An antibody Fv against translation initiation factor IF-2

Let us begin with the surface our binder covers. It is a largely helical patch of translation initiation factor IF-2 from Aurantimonadaceae: a helix rich in glutamate and aspartate, a short loop, and the start of the next helix.

Here is the target: MAKGIDSAIDSVSERVEGICEFLHELDSGKPVDEQALKTAVHDCANVSQSMKSLKRVAERLESQRKPSK

And here is the starting Fv: VH: QVQLQQSGPELVRPGVSVKISCKGSGYTFDDLVMHWVKQSHAKSLEWIGVFFSQNGQANYNQKFKGRATMTVDKSSSTAYMELARLTSEDSAIYYCARRDPKSPSLSGMEYWGQGTSVTVSS VL: DIVLTQSPASLAVSLGQRATISCRASESLKKGIVNFLNWFQQKPGQPPKLLISAAKRLKSGVPARFIGSGSGTDFSLNIHPVEEDDTAMYFCQQYLKQPFTFGGGTKLEIK

Predicted complex (target, then binder):
């Protein structure tokens, strides 16, 4: 579908929101749930990888429109 | 699938206690985060508290602290909420609610019991 | 305690039109990038059902015609188009600070 970059950005944003919700709960003194912690660590890695992929797409699109040297 | 089955209706006199059960299935009870919520006849919803089965920690709304006691029996997969010194203001429907076990949020209330009606009459 | 004020208390909307329910918080519900606000639907004789978390995040199985918006202290739930099945009470709820608190509710009827 032609909505690839916008949808990918929204997906990354939702994942970051989940991480922030988890961190808020830790900051508020709730006990550490080991499964939730593993999920948050996994989501951090996924966000990092998704951002690298989005950067590569953006660089290719930019070089196609304004090929500067 | 997560299911929560609550105990049946209670008709009690003022001054006594009631203990409501919430039996769960479809999740590991050791990672249970269970909320309790009161709904009065005026439709208002009040959060009573949350129990964390992992370490036995209970956080109570100050309005109910000292009267409400939340506990868990892991062997029967059942959470309990006991409310003491009942008055007519305690007549309400009481819900147990828990987070989705696949969610990272401990504050979620994705699954609800069917509710337990408590009527306090003289 | 964080007070949530819903308006209107009651709303009658024609089938297929837009319903808008407002929730205003006594203090900001935003921490970092998250607005700690839920929307619940409650049909007669049933427990509340979570529709939206984090102000805008639609829960699995909830139709896309339910749209949460807002940030900070001002939030809304929009339902468009309104269907017969939407007759219910709607509650906002904050989960930023304990005790968690609910709005007073909005009754939606289809006229």
């Amino acid at each position: 579908m032609a909505k690839g970059i916008d949808s990918a950005i929204d997906s990354v944003s939702e994942r970051v929101e989940g991480i922030c919700e988890f961190l808020h709960e830790l900051d508020s003194g709730k006990p550490v749930d080991e499964q939730a912690l593993k999920t948050a660590v996994h989501d951090c890695a996924n966000v990092s990888q998704s951002m690298k992929s989005l950067k590569r797409v953006a660089e290719r699109l930019e070089s196609q429109r304004k090929p500067s040297k | 699938q997560v299911q929560l089955q609550q105990s049946g209706p209670e008709l009690v006199r003022p001054g006594v206690s009631v203990k409501i059960s919430c039996k769960g299935s479809g999740y590991t009870f050791d990672d249970l985060v269970m909320h309790w919520v009161k709904q009065s006849h005026a439709k208002s919803l009040e959060w009573i508290g949350v129990f964390f089965s992992q370490n036995g920690q209970a956080n109570y709304n100050q309005k109910f602290k000292g009267r409400a006691t939340m506990t868990v029996d892991k062997s029967s997969s059942t959470a309990y909420m006991e409310l003491a010194r009942l008055t007519s203001e305690d007549s309400a429907i009481y819900y147990c609610a828990r987070r989705d076990p696949k969610s990272p949020s401990l504050s979620g209330m994705e699954y609800w019991g069917q509710g337990t009606s408590v009527t306090v009459s003289s | 305690d964080i007070v949530l004020t819903q308006s209107p208390a009651s709303l009658a909307v024609s089938l297929g039109q837009r319903a808008t329910i407002s929730c205003r918080a006594s203090e900001s519900l935003k921490k970092g990038i998250v607005n700690f606000l839920n929307w619940f639907q409650q049909k007669p004789g049933q427990p509340p059902k979570l529709l939206i978390s984090a102000a805008k995040r639609l829960k699995s199985g909830v139709p896309a015609r339910f749209i949460g918006s807002g940030s900070g202290t001002d939030f809304s739930l929009n339902i468009h188009p309104v269907e017969e099945d939407d007759t219910a009470m709607y509650f906002c709820q904050q989960y930023l600070k304990q005790p968690f608190t609910f709005g007073g509710g909005t009754k939606l009827e289809i006229k």

Every structure and binding effect we discuss is a model prediction, not an experimental finding. HC and LC mark the binder's heavy and light chains, each numbered sequentially. Each mutant is made from the best design so far, which I call the template.

We start with HC p.Phe52Met together with LC p.Lys31Leu. Of template and mutant, the better predicted binder is the template. There, HC Phe52 in CDR-H2 rests on target Lys30 and Pro31, while LC Lys31 in CDR-L1 hydrogen-bonds to target His24 and pairs with target Asp27. The mutant cannot be placed reliably, and we cannot divide the blame.

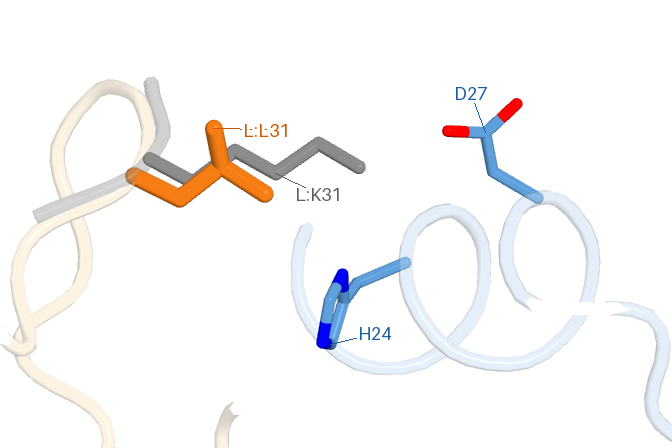
LC p.Lys31Leu is shown with the old side chain gray, the new one orange, and target His24 and Asp27 blue. Only one of the repeated predictions is pictured each time, with dashes for its possible hydrogen bonds; the text counts only contacts that most of the models share.

After HC p.Ser107Tyr, the binder shows a predicted loss in affinity. This CDR-H3 serine hydrogen-bonds to target Glu25 and Lys30. A bulky ring may not fit its polar niche, though we have no dependable mutant structure to check.

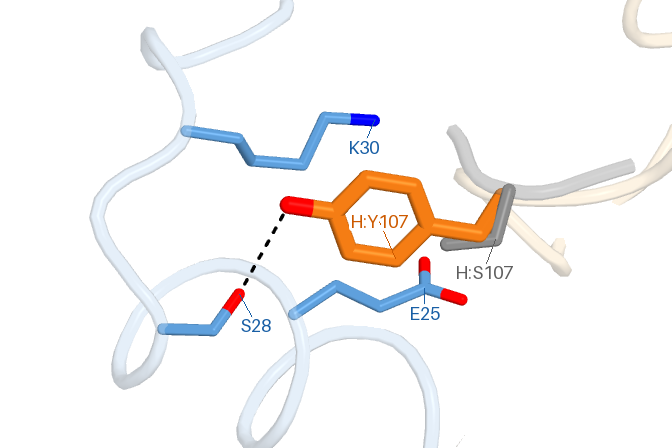
HC p.Ser107Tyr appears with target Glu25, Ser28 and Lys30.

If we combine HC p.Leu106Glu and LC p.Gln98Glu, the template is expected to remain the better binder. HC Leu106 lies against target Glu25, Lys30 and Asp33, and LC Gln98 grazes target Lys30. The mutant's placement is uncertain. A carboxylate at HC 106 might be repelled by those acids, but neither replacement is tested alone.

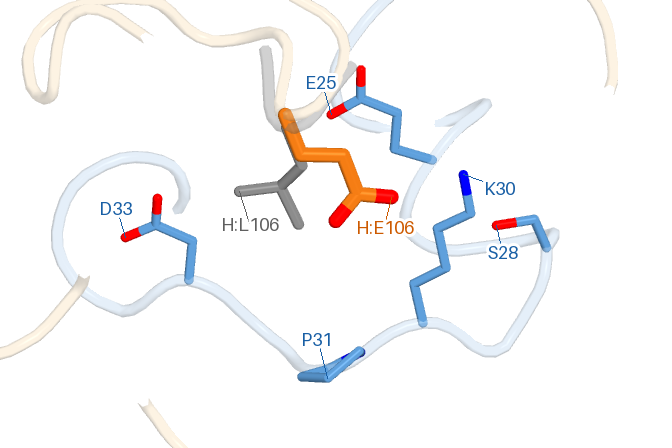
HC p.Leu106Glu appears with target Glu25, Ser28, Lys30, Pro31 and Asp33.

With HC p.Leu106Thr, the modelled interaction benefits. Threonine gives up leucine's packing, keeps the backbone hydrogen bond to target Glu25, and adds a side-chain bond to it. A small hydroxyl donor probably suits this carboxylate better than a hydrocarbon or another acid does. This becomes our template.

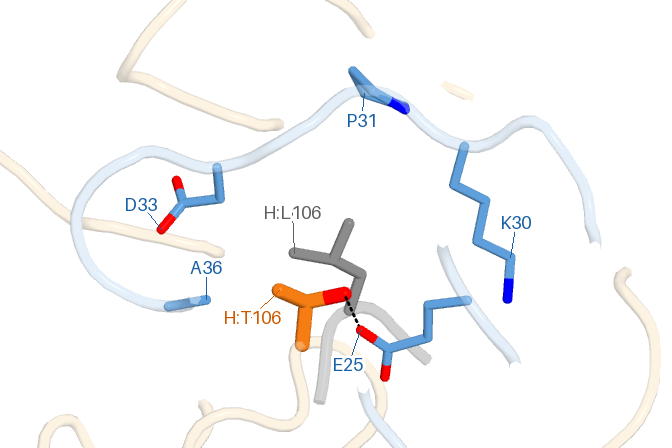
HC p.Leu106Thr appears with target Glu25, Lys30, Pro31, Asp33 and Ala36.

Now take HC p.Phe52Trp. Neither mutant nor template is the better predicted binder. Phenylalanine here touches target Pro31, and the larger indole also covers target Gly29 and Lys30. But the binder shifts, and HC Arg99 loses its salt bridge to target Asp33 and approaches the like charge of target Lys30. Gains and losses may cancel, and phenylalanine stays.

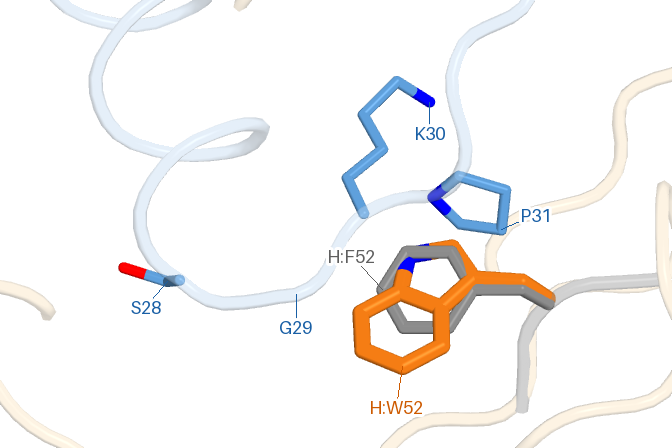
HC p.Phe52Trp appears with target Ser28, Gly29, Lys30 and Pro31, the old binder laid onto the new pose.

After HC p.Gly108Arg, we see a gain in computed affinity. Glycine has no lasting contact, whereas arginine reaches from CDR-H3 to form a salt bridge with target Glu21. HC Ser105 also gains a hydrogen bond to that glutamate, while LC Arg57 lets go of it and bonds to target Ser13. CDR-H3 may be the better place from which to supply the positive charge. We carry this replacement forward.

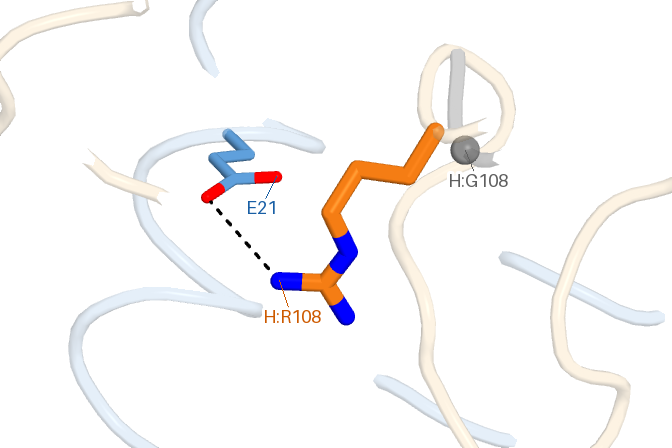
HC p.Gly108Arg appears with target Glu21.

If we make HC p.Ser105Glu, the template is matched in predicted binding. Serine's hydrogen bonds to target Glu21 and Glu25 give way to packing against target Gly18, Glu21 and Phe22. The broader contact perhaps offsets putting acid beside acid, although CDR-H2 contacts also rearrange. Serine stays.

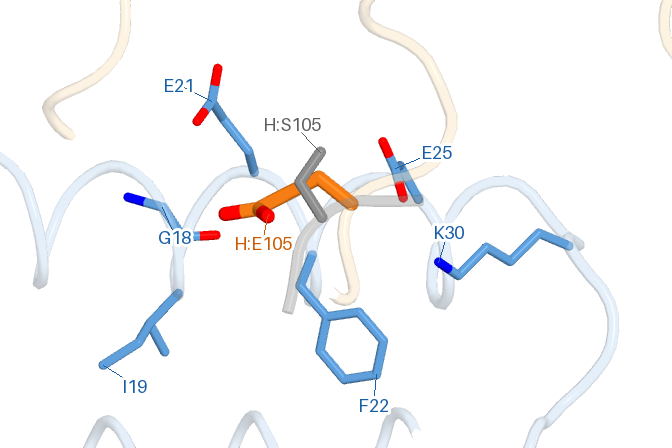
HC p.Ser105Glu appears with target Gly18, Ile19, Glu21, Phe22, Glu25 and Lys30.

With LC p.Tyr95Asp, the modelled interaction suffers badly. This CDR-L3 tyrosine leans on target Glu21 and hydrogen-bonds to it. No trustworthy pose emerges for aspartate, which presumably removes both ring and donor while bringing negative charge toward a carboxylate.

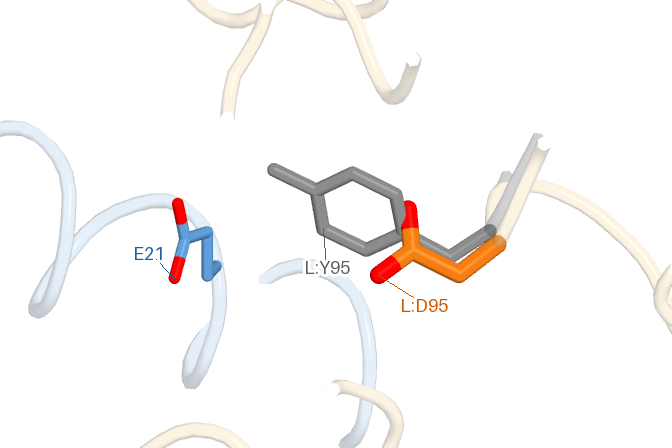
LC p.Tyr95Asp appears with target Glu21.

Next come LC p.Lys31Pro and LC p.Ala54Phe together. The prediction favors neither mutant nor template. Proline abandons lysine's contacts with target His24 and Asp27, while phenylalanine in CDR-L2 presses on target Glu17 and Glu21, which alanine only brushes. The pose also moves. This could be an even trade, and neither replacement is kept.

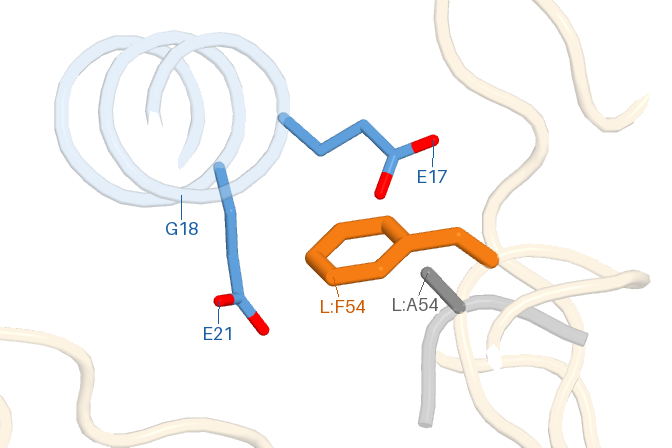
LC p.Ala54Phe appears with target Glu17, Gly18 and Glu21.

After LC p.Lys31Ser, predicted affinity is about level with the template. Serine retains the packing and hydrogen bond at target His24 but loses the salt bridge to target Asp27, suggesting that this bridge adds little. The template stands.

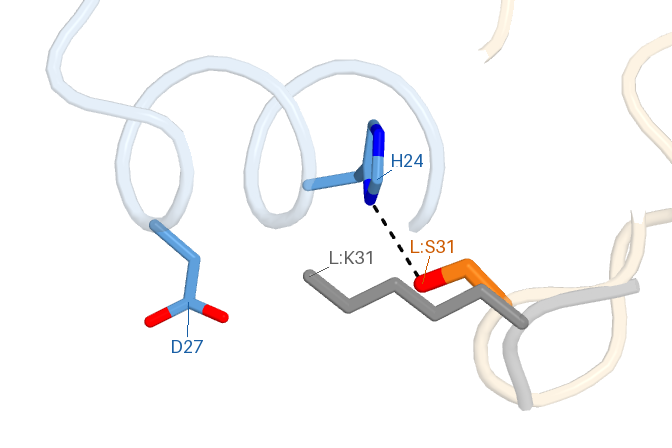
LC p.Lys31Ser appears with target His24 and Asp27.

If we introduce HC p.Asp31Met, the mutant is expected to match the template. This CDR-H1 aspartate sits near the like charge of target Asp33, but also touches target Gln35 and bonds to its backbone. Methionine makes no persistent contact, so it may shed a penalty and a benefit together. We keep aspartate.

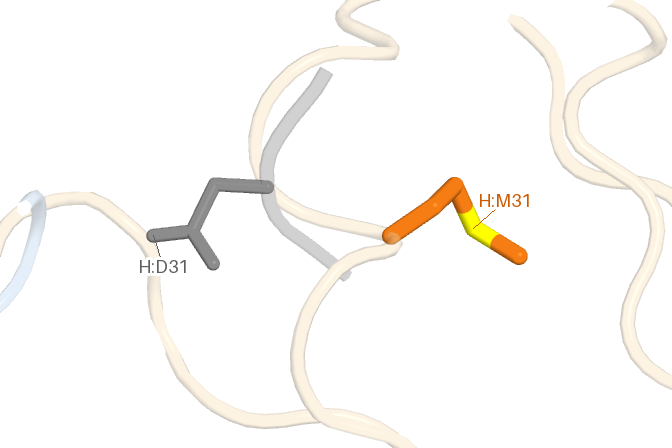
HC p.Asp31Met appears with the old binder laid onto the new pose and no target residue near enough to draw.

With LC p.Arg57Trp and LC p.Gln98Glu, the predicted interaction improves. In CDR-L2, arginine bonds to target Ser13, touches Glu14 and pairs with Glu17. Tryptophan instead lies along target Asp10, Ser13, Glu14 and Glu17, hydrogen-bonding to the last, and LC Lys56 takes over the salt bridge. In CDR-L3, glutamate keeps glutamine's packing on target Lys30 and adds a salt bridge. Wider helix coverage, the new charge pair or both could be responsible. Both replacements enter the template.

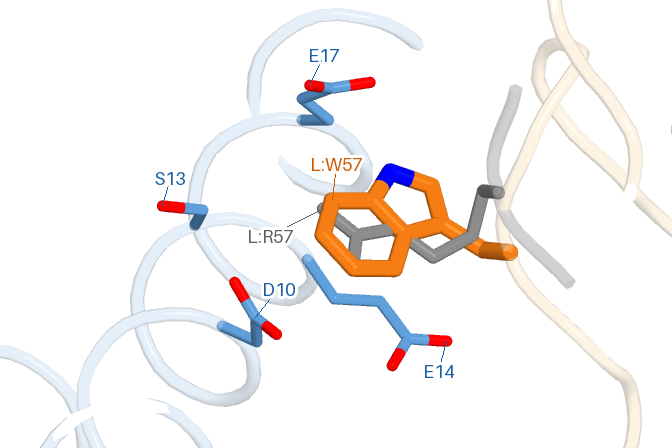
LC p.Arg57Trp appears with target Asp10, Ser13, Glu14 and Glu17.

Consider HC p.Arg98Ser. Between mutant and template, neither is predicted to bind better. At this position at the base of CDR-H3, neither side chain consistently reaches the target, which probably explains the indifference. Arginine remains.

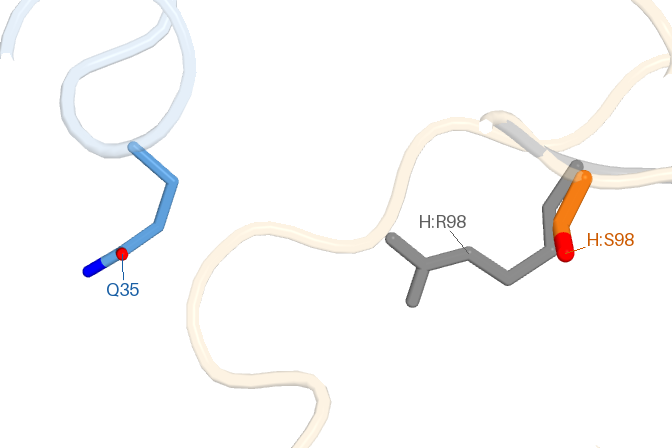
HC p.Arg98Ser appears with target Gln35.

After HC p.Phe52Met with HC p.Ser107His, computed affinity falls. Methionine only skims target Pro31, where phenylalanine covers both it and target Lys30. Histidine keeps the backbone bond to target Glu25 and loses serine's side-chain bond, but rests against target Glu25 and Lys30 and bonds to the lysine. Losing the phenyl ring or the hydroxyl could be the cost; we cannot separate them.

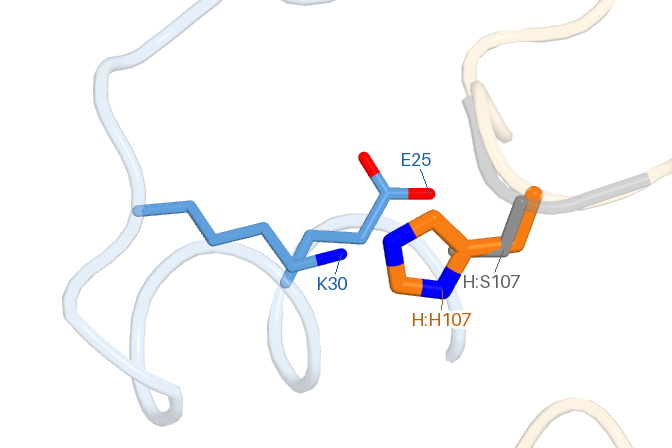
HC p.Ser107His appears with target Glu25 and Lys30.

If HC p.Asp31Glu goes ahead, the template is roughly equalled in modelled binding. The longer side chain bonds to the backbone of target Gln35 but, like aspartate, remains near target Asp33 and Glu34, so any repulsion likely persists. It is not carried forward.

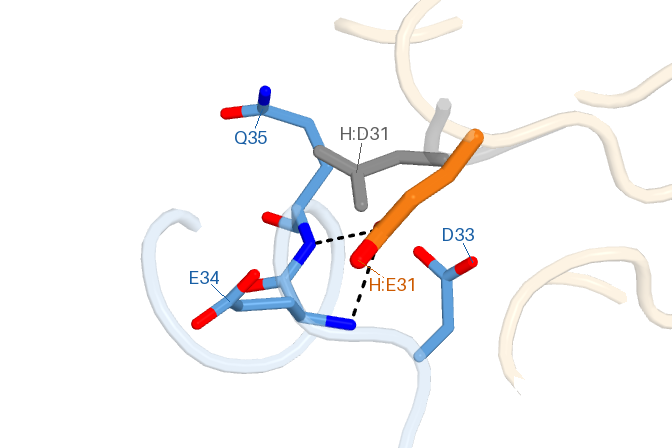
HC p.Asp31Glu appears with target Asp33, Glu34 and Gln35.

With LC p.Leu96Ile, the predicted interaction is essentially unaffected. This CDR-L3 position loses its packing against target His24 but keeps its backbone hydrogen bond there, which may be the more important contact. Leucine stays.

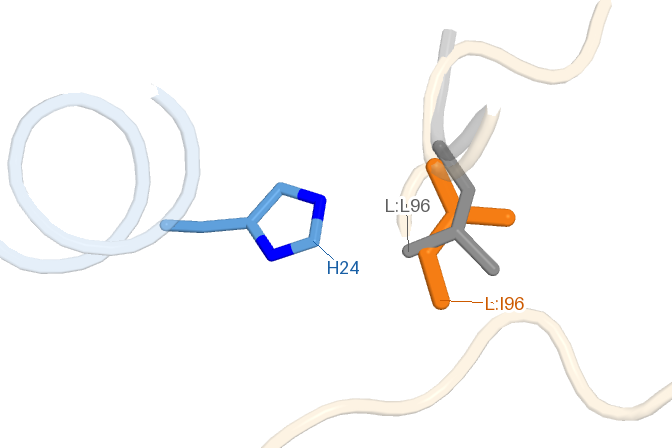
LC p.Leu96Ile appears with target His24.

Now compare LC p.Lys31Tyr with the template. Neither comes out as the stronger predicted binder. Tyrosine still lies against target His24, without lysine's hydrogen bond, and meets target Asp27 with a hydrogen bond in place of a salt bridge. The site seems to accept quite different polar side chains, and we keep lysine.

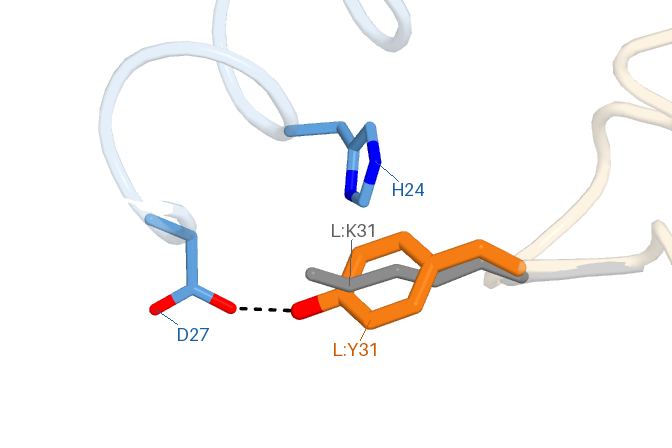
LC p.Lys31Tyr appears with target His24 and Asp27.

After HC p.Arg108Ser with LC p.Phe36Arg, predicted affinity drops sharply. In the template, HC Arg108 pairs with target Glu21, and LC Phe36 in CDR-L1 covers target Glu21 and His24. The mutant has no reliable pose. An arginine on the light chain apparently cannot make up for removing both, though each replacement's share is unknown.

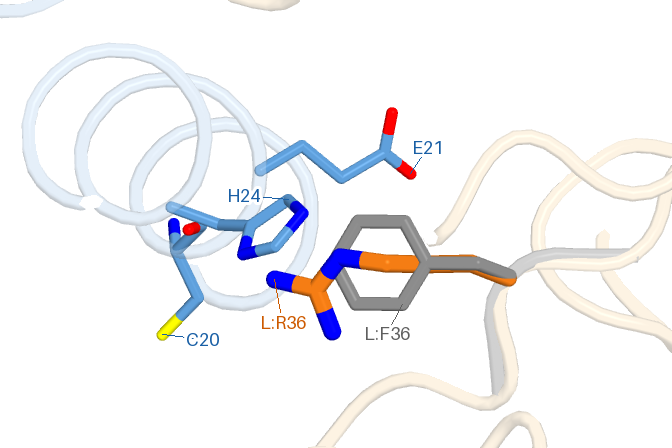
LC p.Phe36Arg appears with target Cys20, Glu21 and His24, the mutant laid onto the earlier design's pose.

Our best design therefore carries HC p.Leu106Thr, HC p.Gly108Arg, LC p.Arg57Trp and LC p.Gln98Glu. It is predicted to bind far better than the start, with moderate confidence in the modelled interface.

Here is its sequence: VH: QVQLQQSGPELVRPGVSVKISCKGSGYTFDDLVMHWVKQSHAKSLEWIGVFFSQNGQANYNQKFKGRATMTVDKSSSTAYMELARLTSEDSAIYYCARRDPKSPSTSRMEYWGQGTSVTVSS VL: DIVLTQSPASLAVSLGQRATISCRASESLKKGIVNFLNWFQQKPGQPPKLLISAAKWLKSGVPARFIGSGSGTDFSLNIHPVEEDDTAMYFCQQYLKEPFTFGGGTKLEIK

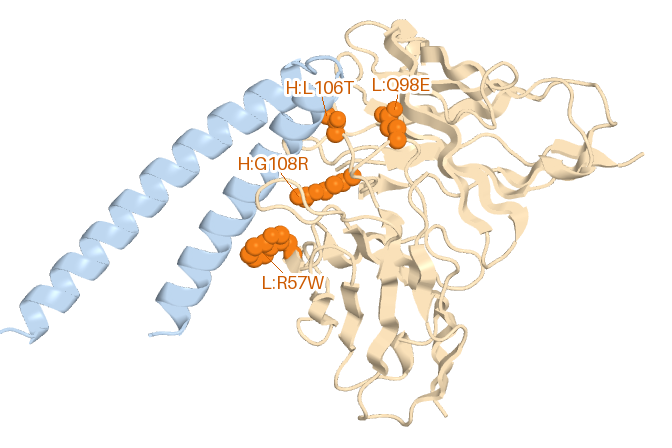
The whole final complex shows the target in pale blue, the binder in pale orange, and side chains that differ from the start as orange spheres.

So what does this target want? The predictions favor hydrogen-bond donors and positive charge around target Glu21 and Glu25: arginine at HC 108, tyrosine at LC 95, and small hydroxyl side chains at HC 106 and 107. They support keeping aromatic rings at HC 52, over the target loop, and at LC 36, although the losses there come only from paired replacements. They also favor, as a pair, tryptophan at LC 57 along the helix and glutamate at LC 98 facing target Lys30.

HC 31, 98 and 105 and LC 31 and 96 tolerate some change without predicted gain. The things to avoid are an acid at LC 95 and probably at HC 106, a bulky ring at HC 107, and stripping away the side chains that hold target Glu21. Above all, judge charge locally: even on this acidic surface, a new carboxylate fares differently in the predictions according to what it replaces and what it faces.